Target, a DUF1425 domain-containing protein from unclassified candidate division Zixibacteria (possibly a single domain of it): MIFITFILNSACMFTATQVKRTPIELTHPVVYKELSLKPQVGVLKTEDDIVNGLLQAKVILKNMVNWTVNCEVKVKFRDKDGFDLEDPWGWFPLTLESSELKTFTRIAPSPEAVNYTVIIQKASIDR

Starting minibinder, 64 residues: SSEEEAIEAFIEMLFGILLMLMEQLQEVKKEPSDSPAKKEAIRILEDRIQFVEDTLDYILENNQ

Here is the predicted structure of the unmutated complex.
């Protein structure tokens, strides 16, 4: 009982602090296919650019824990009507060492893309 | 509302439990011998993690 209470309080403060430092949640959704990844992999920032008429998503990810995290990441682009565009890339495997930051970049498949969702799932070896 | 606050507190508690279980799993995985006891501990922890994850999925899906 007591140990669970102490651990829960610490995790709650940590989780709330991490969420408040991530302003991108208002612009581009982040979806975790397995919620156990949410406290482990933080999306600190997304940056949008236009490259040759195509939307480029630049996603900055951080390993929020002190052990190595393996995951897979993709960006699902959408048109102005909210429909998903075909994804020619699929899932990209990503390994984050303790506290590591990595940048993940994807260019939209066509000029119709105006928004995107970052989707994160467990690595295939952990499923 | 107090109901919304209670639900959010419960969700935060579940994420805390989830992190604790994952930390325990990482500690068990550090054990160099691959004994039946280690394998059983891993199985138990993975089952508990999945249960908490499923509970969070249910609550978040049904709390708009």

The site combines a helical stretch of the target (L35, S36, K38, P39, Q40) with W67 on a loop. The binder's first helix lies across both, while its second meets L35 and S36. All structures here are models, and all binding outcomes are predictions drawn from them, not measurements. Each round modifies the parent sequence, the best design so far.

Round 1 is E12K, at a first-helix position with no lasting target contact. As far as binding goes, the swap is predicted to be detrimental and is dropped. The variant has no reliable docking arrangement. The new positive charge may be unwelcome, but no contact explains why.

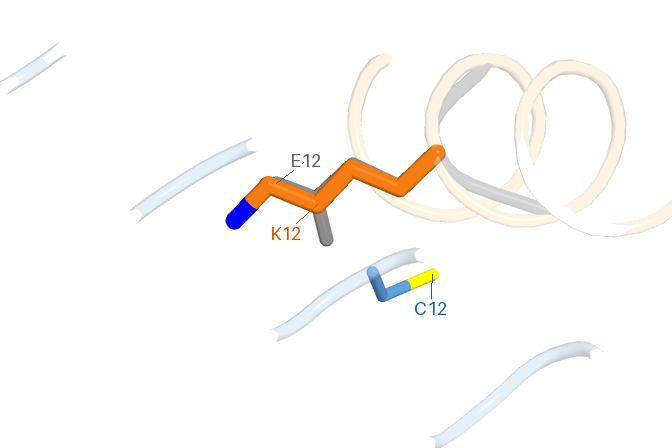
E12K near target C12, overlaid on the parent's pose, with the old side chain gray, the new one orange and target residues blue. In every panel, a dashed line is a polar contact in that particular model; some don't hold up in repeat predictions, and the text doesn't count them.

Round 2 is F15Y, where the first-helix phenylalanine rests against target K38 and P39. The variant is predicted to bind more strongly and becomes the parent sequence. The binder repositions, and Y15 keeps those partners while adding L35. Tyrosine probably helps by preserving the aromatic face while extending its reach.

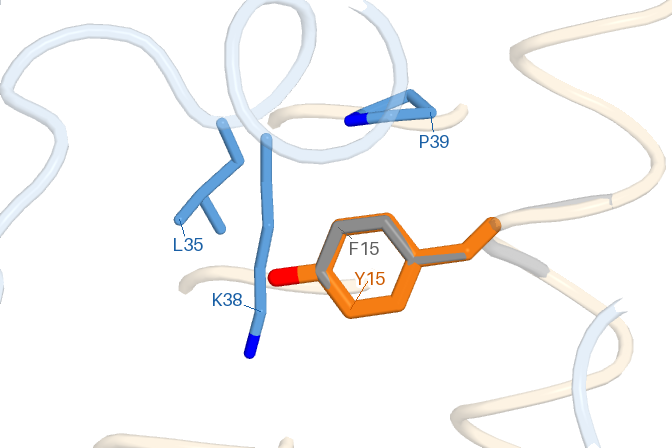
F15Y with target L35, K38 and P39, the old binder overlaid on the new pose.

Round 3 is I49Q, on the second helix, where isoleucine just grazes target S36. This variant is a much weaker predicted binder and is discarded. It cannot be placed confidently on the target. So faint a contact hardly explains that; the isoleucine may instead help hold the binder's helices together.

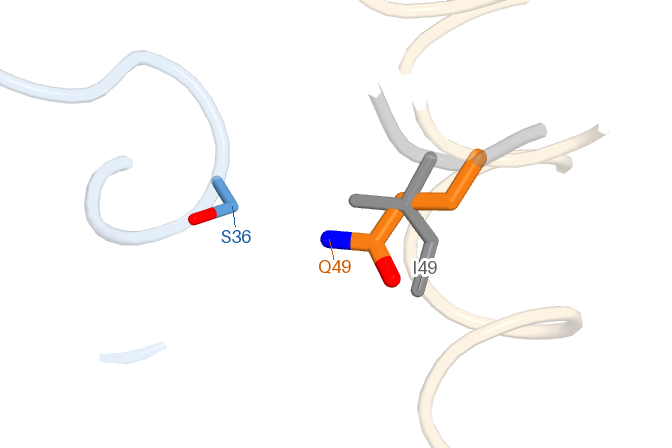
I49Q beside target S36.

Round 4 is Q24M, at a first-helix position that does not engage the target. With this swap, predicted binding weakens sharply, so Q24 stays. The model finds no dependable binding position, for reasons the contacts do not reveal.

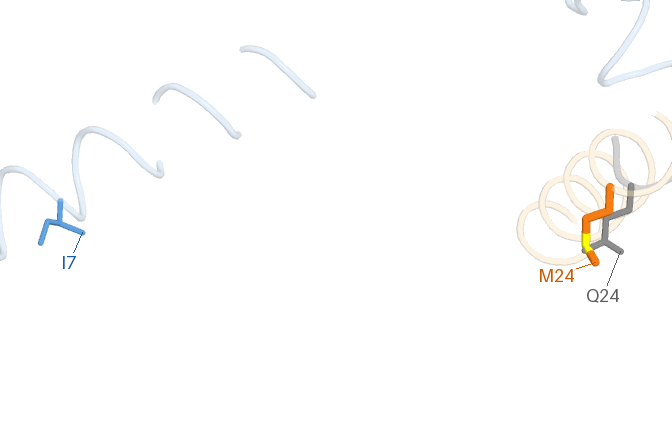
Q24M near target I7.

Round 5 is M22A, in the middle of the first helix, where methionine lies against target S36, Q40 and W67. The swap is predicted to be highly beneficial and is carried forward. Alanine only brushes Q40 and W67, but the binder reseats and its L18 gains contact with target L35. The long methionine was plausibly acting as a wedge, keeping neighboring side chains from settling.

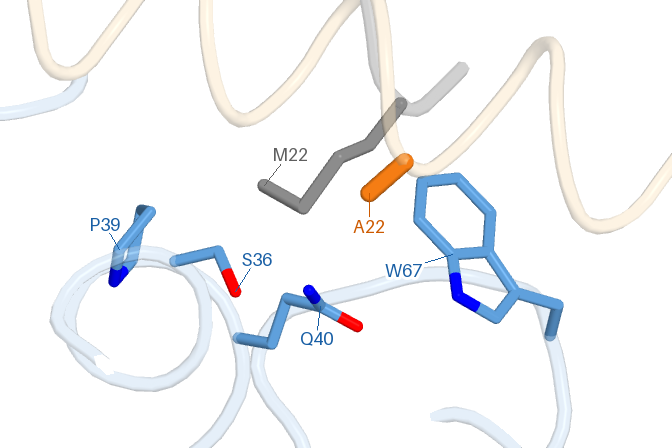
M22A among target S36, P39, Q40 and W67.

Round 6 is L19Q+E23L+E53D. On the first helix, L19 contacts target P39 and W67, and E23 contacts W67. On the second, E53 sits against target E34 and S36, hydrogen-bonding to S36 and the L35 and S36 backbone. The variant is expected to bind far more weakly and is rejected. No trustworthy complex emerges. Glutamine may be too polar for the P39/W67 patch, or aspartate too short for the hydrogen bonds, but the swaps cannot be judged separately.

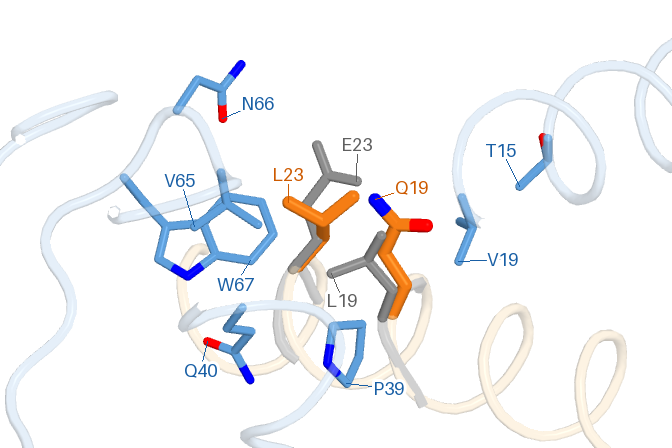
L19Q+E23L overlaid on the parent's pose, with target residues including P39, Q40, V65 and W67.

Round 7 is D57Q, where the second-helix aspartate lightly touches target L35. The variant is a stronger predicted binder and takes over as the parent sequence. Q57 is still only marginally in touch with L35, though the binder moves and its L19 reaches target V65. A neutral amide may be easier than a carboxylate to accommodate beside leucine.

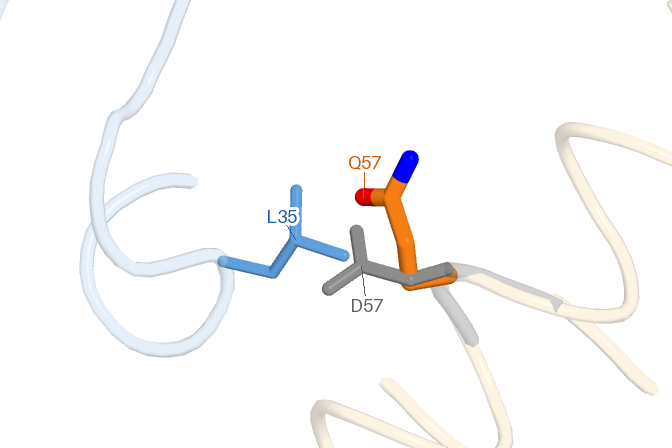
D57Q beside target L35, the old binder overlaid on the new pose.

Round 8 is Y15D, replacing the ring that covers target L35, K38 and P39. Modeled binding weakens greatly, and Y15 is retained. Aspartate merely skims K38 and P39, and the displaced binder loses the salt bridge between its K29 and target D126. A charge complementary to K38 apparently cannot replace a broad aromatic surface.

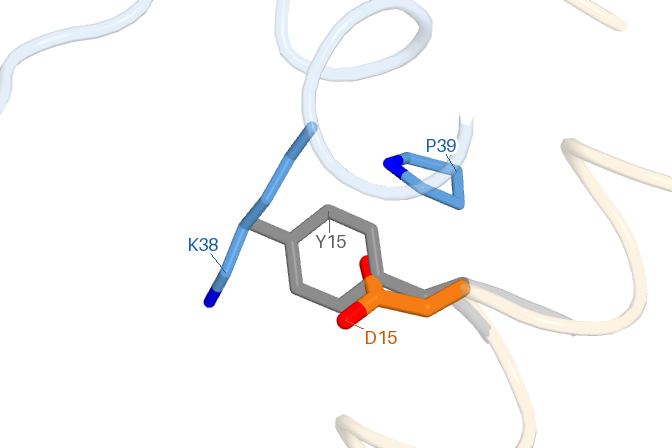
Y15D with target K38 and P39, the old binder overlaid on the new pose.

Round 9 is E8D+G16A+L19M, all on the first helix. E8 grazes target K20, G16 has no regular partner, and L19 meets target P39, V65 and W67. The combination is predicted to be strongly detrimental and is dropped. D8 and A16 form no lasting contacts, and M19 loses W67. In the altered pose, binder Q57 settles against target L35, but Y15 and L18 leave it. That loss of nonpolar packing is a likely cause, though no single swap can be blamed.

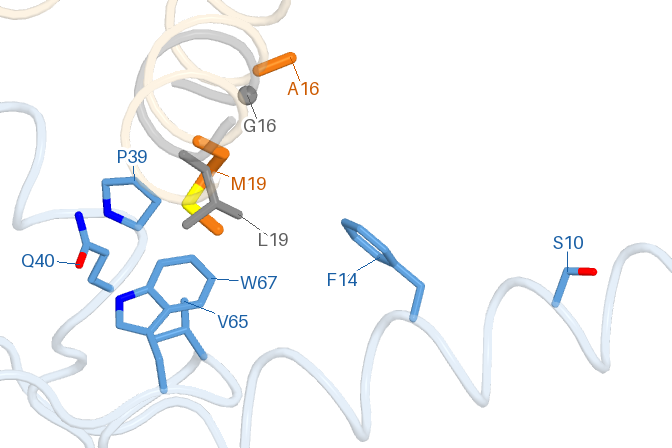
G16A+L19M with target residues including P39, Q40, V65 and W67.

Round 10 is E23Q, where glutamate leans on target W67. The variant is predicted to bind about as well as the parent sequence, which stays. Q23 still meets W67, suggesting that this contact needs no charge. The binder moves, losing L19's contact with target V65 and E53's hydrogen bond to the target's L35 backbone, without evident cost.

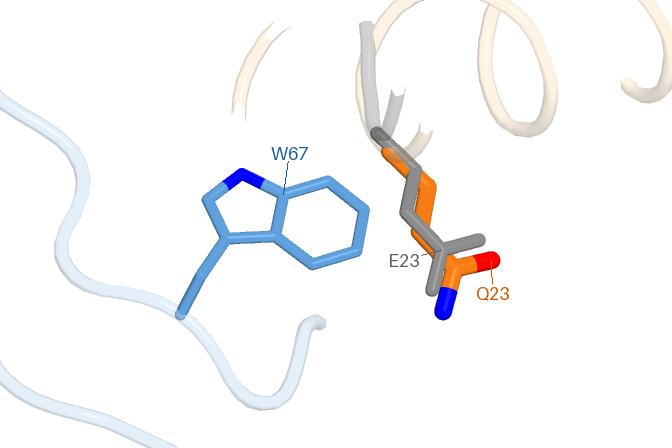
E23Q beside target W67.

Round 11 is L21M+E27K+Q50K, two positions on the first helix and one on the second, none in sustained contact with the target. The variant is a stronger predicted binder, and all three swaps enter the parent sequence. The new residues do not engage the target either, and binder L19 loses target V65 as the pose adjusts. Added positive charge or altered internal packing could help, but the contacts neither explain the gain nor single out a swap.

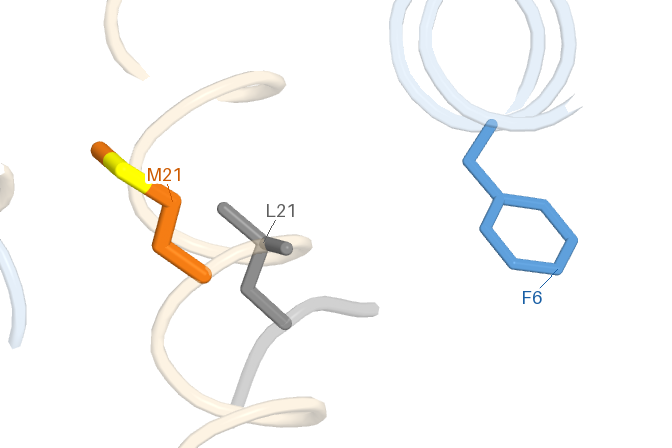
L21M near target F6.

Round 12 is E12A, removing a glutamate that still has no stable target partner. Predicted binding is essentially unchanged, and the swap is not kept. Alanine has no partner either. The negative charge seems dispensable, so the result in round 1 may reflect adding lysine more than losing glutamate.

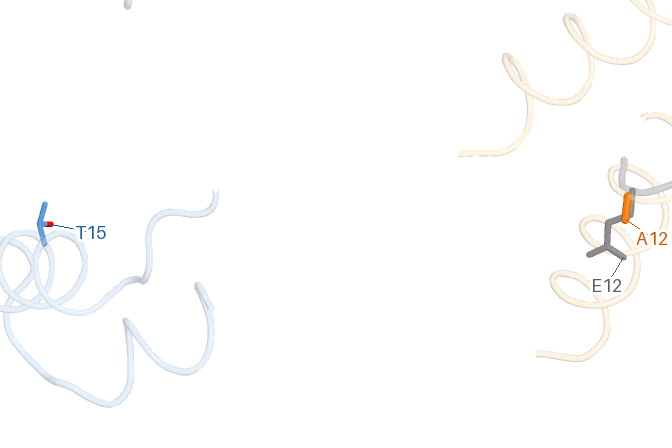
E12A near target T15.

Round 13 is K29R, at the end of the first helix, where lysine forms a salt bridge with target D126. For binding, the swap is predicted to be neutral, so K29 remains. In a shifted pose, arginine keeps the bridge and also lies against D126. Either positive side chain appears sufficient.

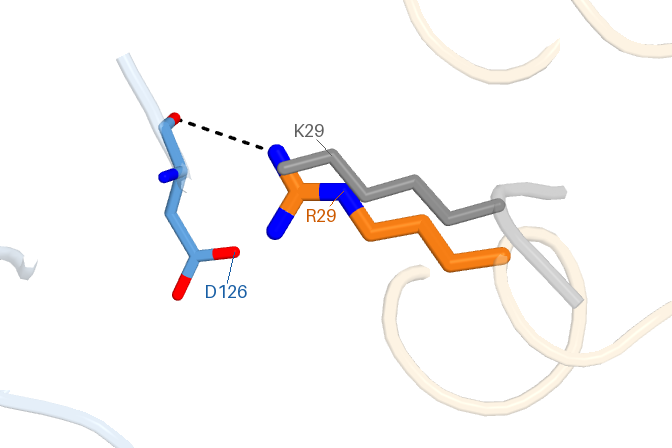
K29R with target D126.

Round 14 is E12D, shortening the same unengaged glutamate. The variant is expected to bind about as well as the parent sequence and is not adopted. The binder moves, but D12 finds no consistent partner, which probably explains why length matters little here.

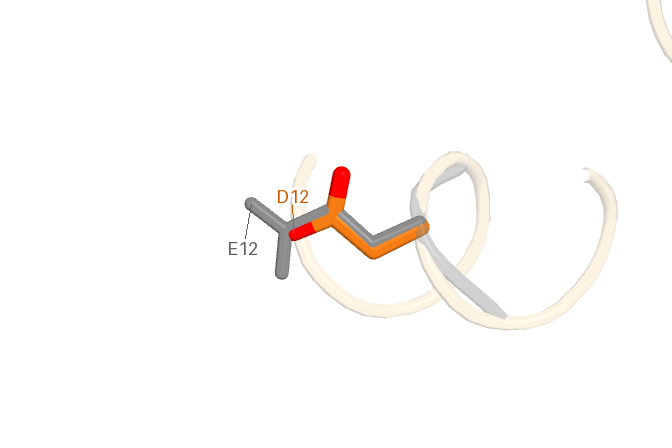
E12D, the old binder overlaid on the new pose, with no target residue close enough to draw.

Round 15 is L19F, where leucine sits against target P39 and W67. This variant is a weaker predicted binder, so L19 stays. Phenylalanine keeps both partners and adds V65 as the binder repositions. The extra contact does not pay off, perhaps because the rigid ring fits this patch less well than leucine.

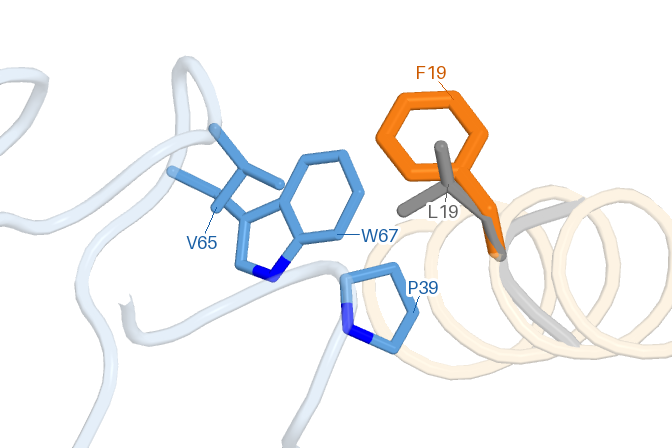
L19F with target P39, V65 and W67, the old binder overlaid on the new pose.

Round 16 is G16S+Q26E+E31S. On the first helix, Q26 rests on target W67, while G16 and the loop residue E31 make no lasting target contact. With these swaps, binding is predicted to weaken, and they are discarded. The pose changes, but E26 still meets W67 and neither serine engages. A carboxylate at position 26 may be unfavorable, though the contacts cannot identify the cause.

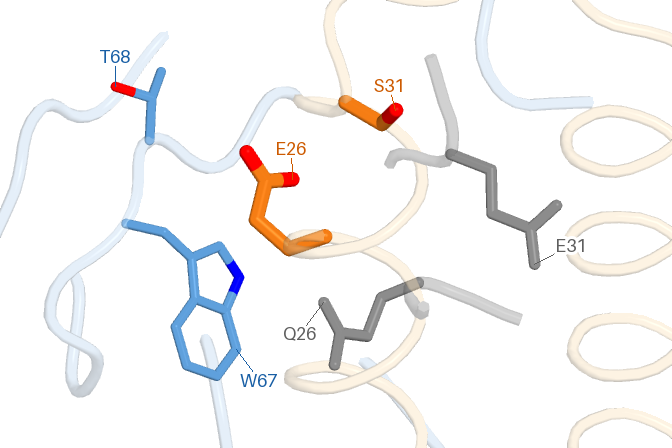
Q26E+E31S with target W67 and T68.

The best design overall comes from round 11 and carries F15Y+L21M+M22A+E27K+Q50K+D57Q. It is predicted to bind far better than the start, with a confidently modeled interface.

Final sequence: SSEEEAIEAFIEMLYGILLMMAEQLQKVKKEPSDSPAKKEAIRILEDRIKFVEDTLQYILENNQ

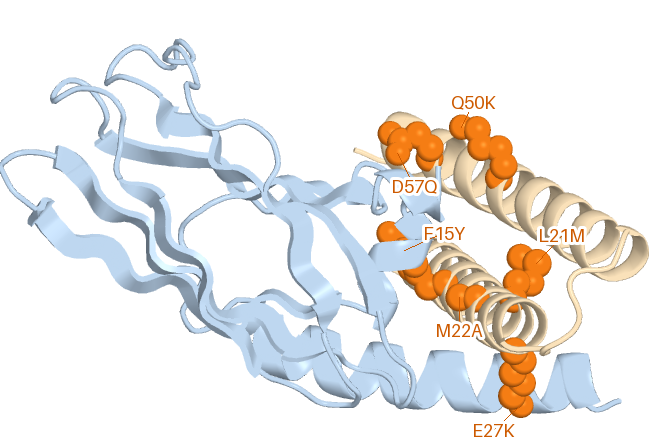
The final complex, target pale blue and binder pale orange, with side chains that differ from the start as orange spheres.

The predictions favor a binder that covers the target's L35–P39 stretch and W67 without crowding them. Position 15 wants an aromatic ring, with tyrosine spanning L35, K38 and P39, while position 22 does much better with alanine than methionine. Binder L18, L56 and a neutral Q57 add to the cover of target L35. Leucine at 19 suits the P39/W67 patch, and glutamate or glutamine at 23 joins Q26 against W67. Binder E53 supplies hydrogen bonds to target S36, and lysine or arginine at 29 pairs with target D126.

The models argue against aspartate at 15, phenylalanine at 19, lysine at 12, glutamine at 49 and methionine at 24. The last three show that positions with little or no target contact can still matter to predicted binding.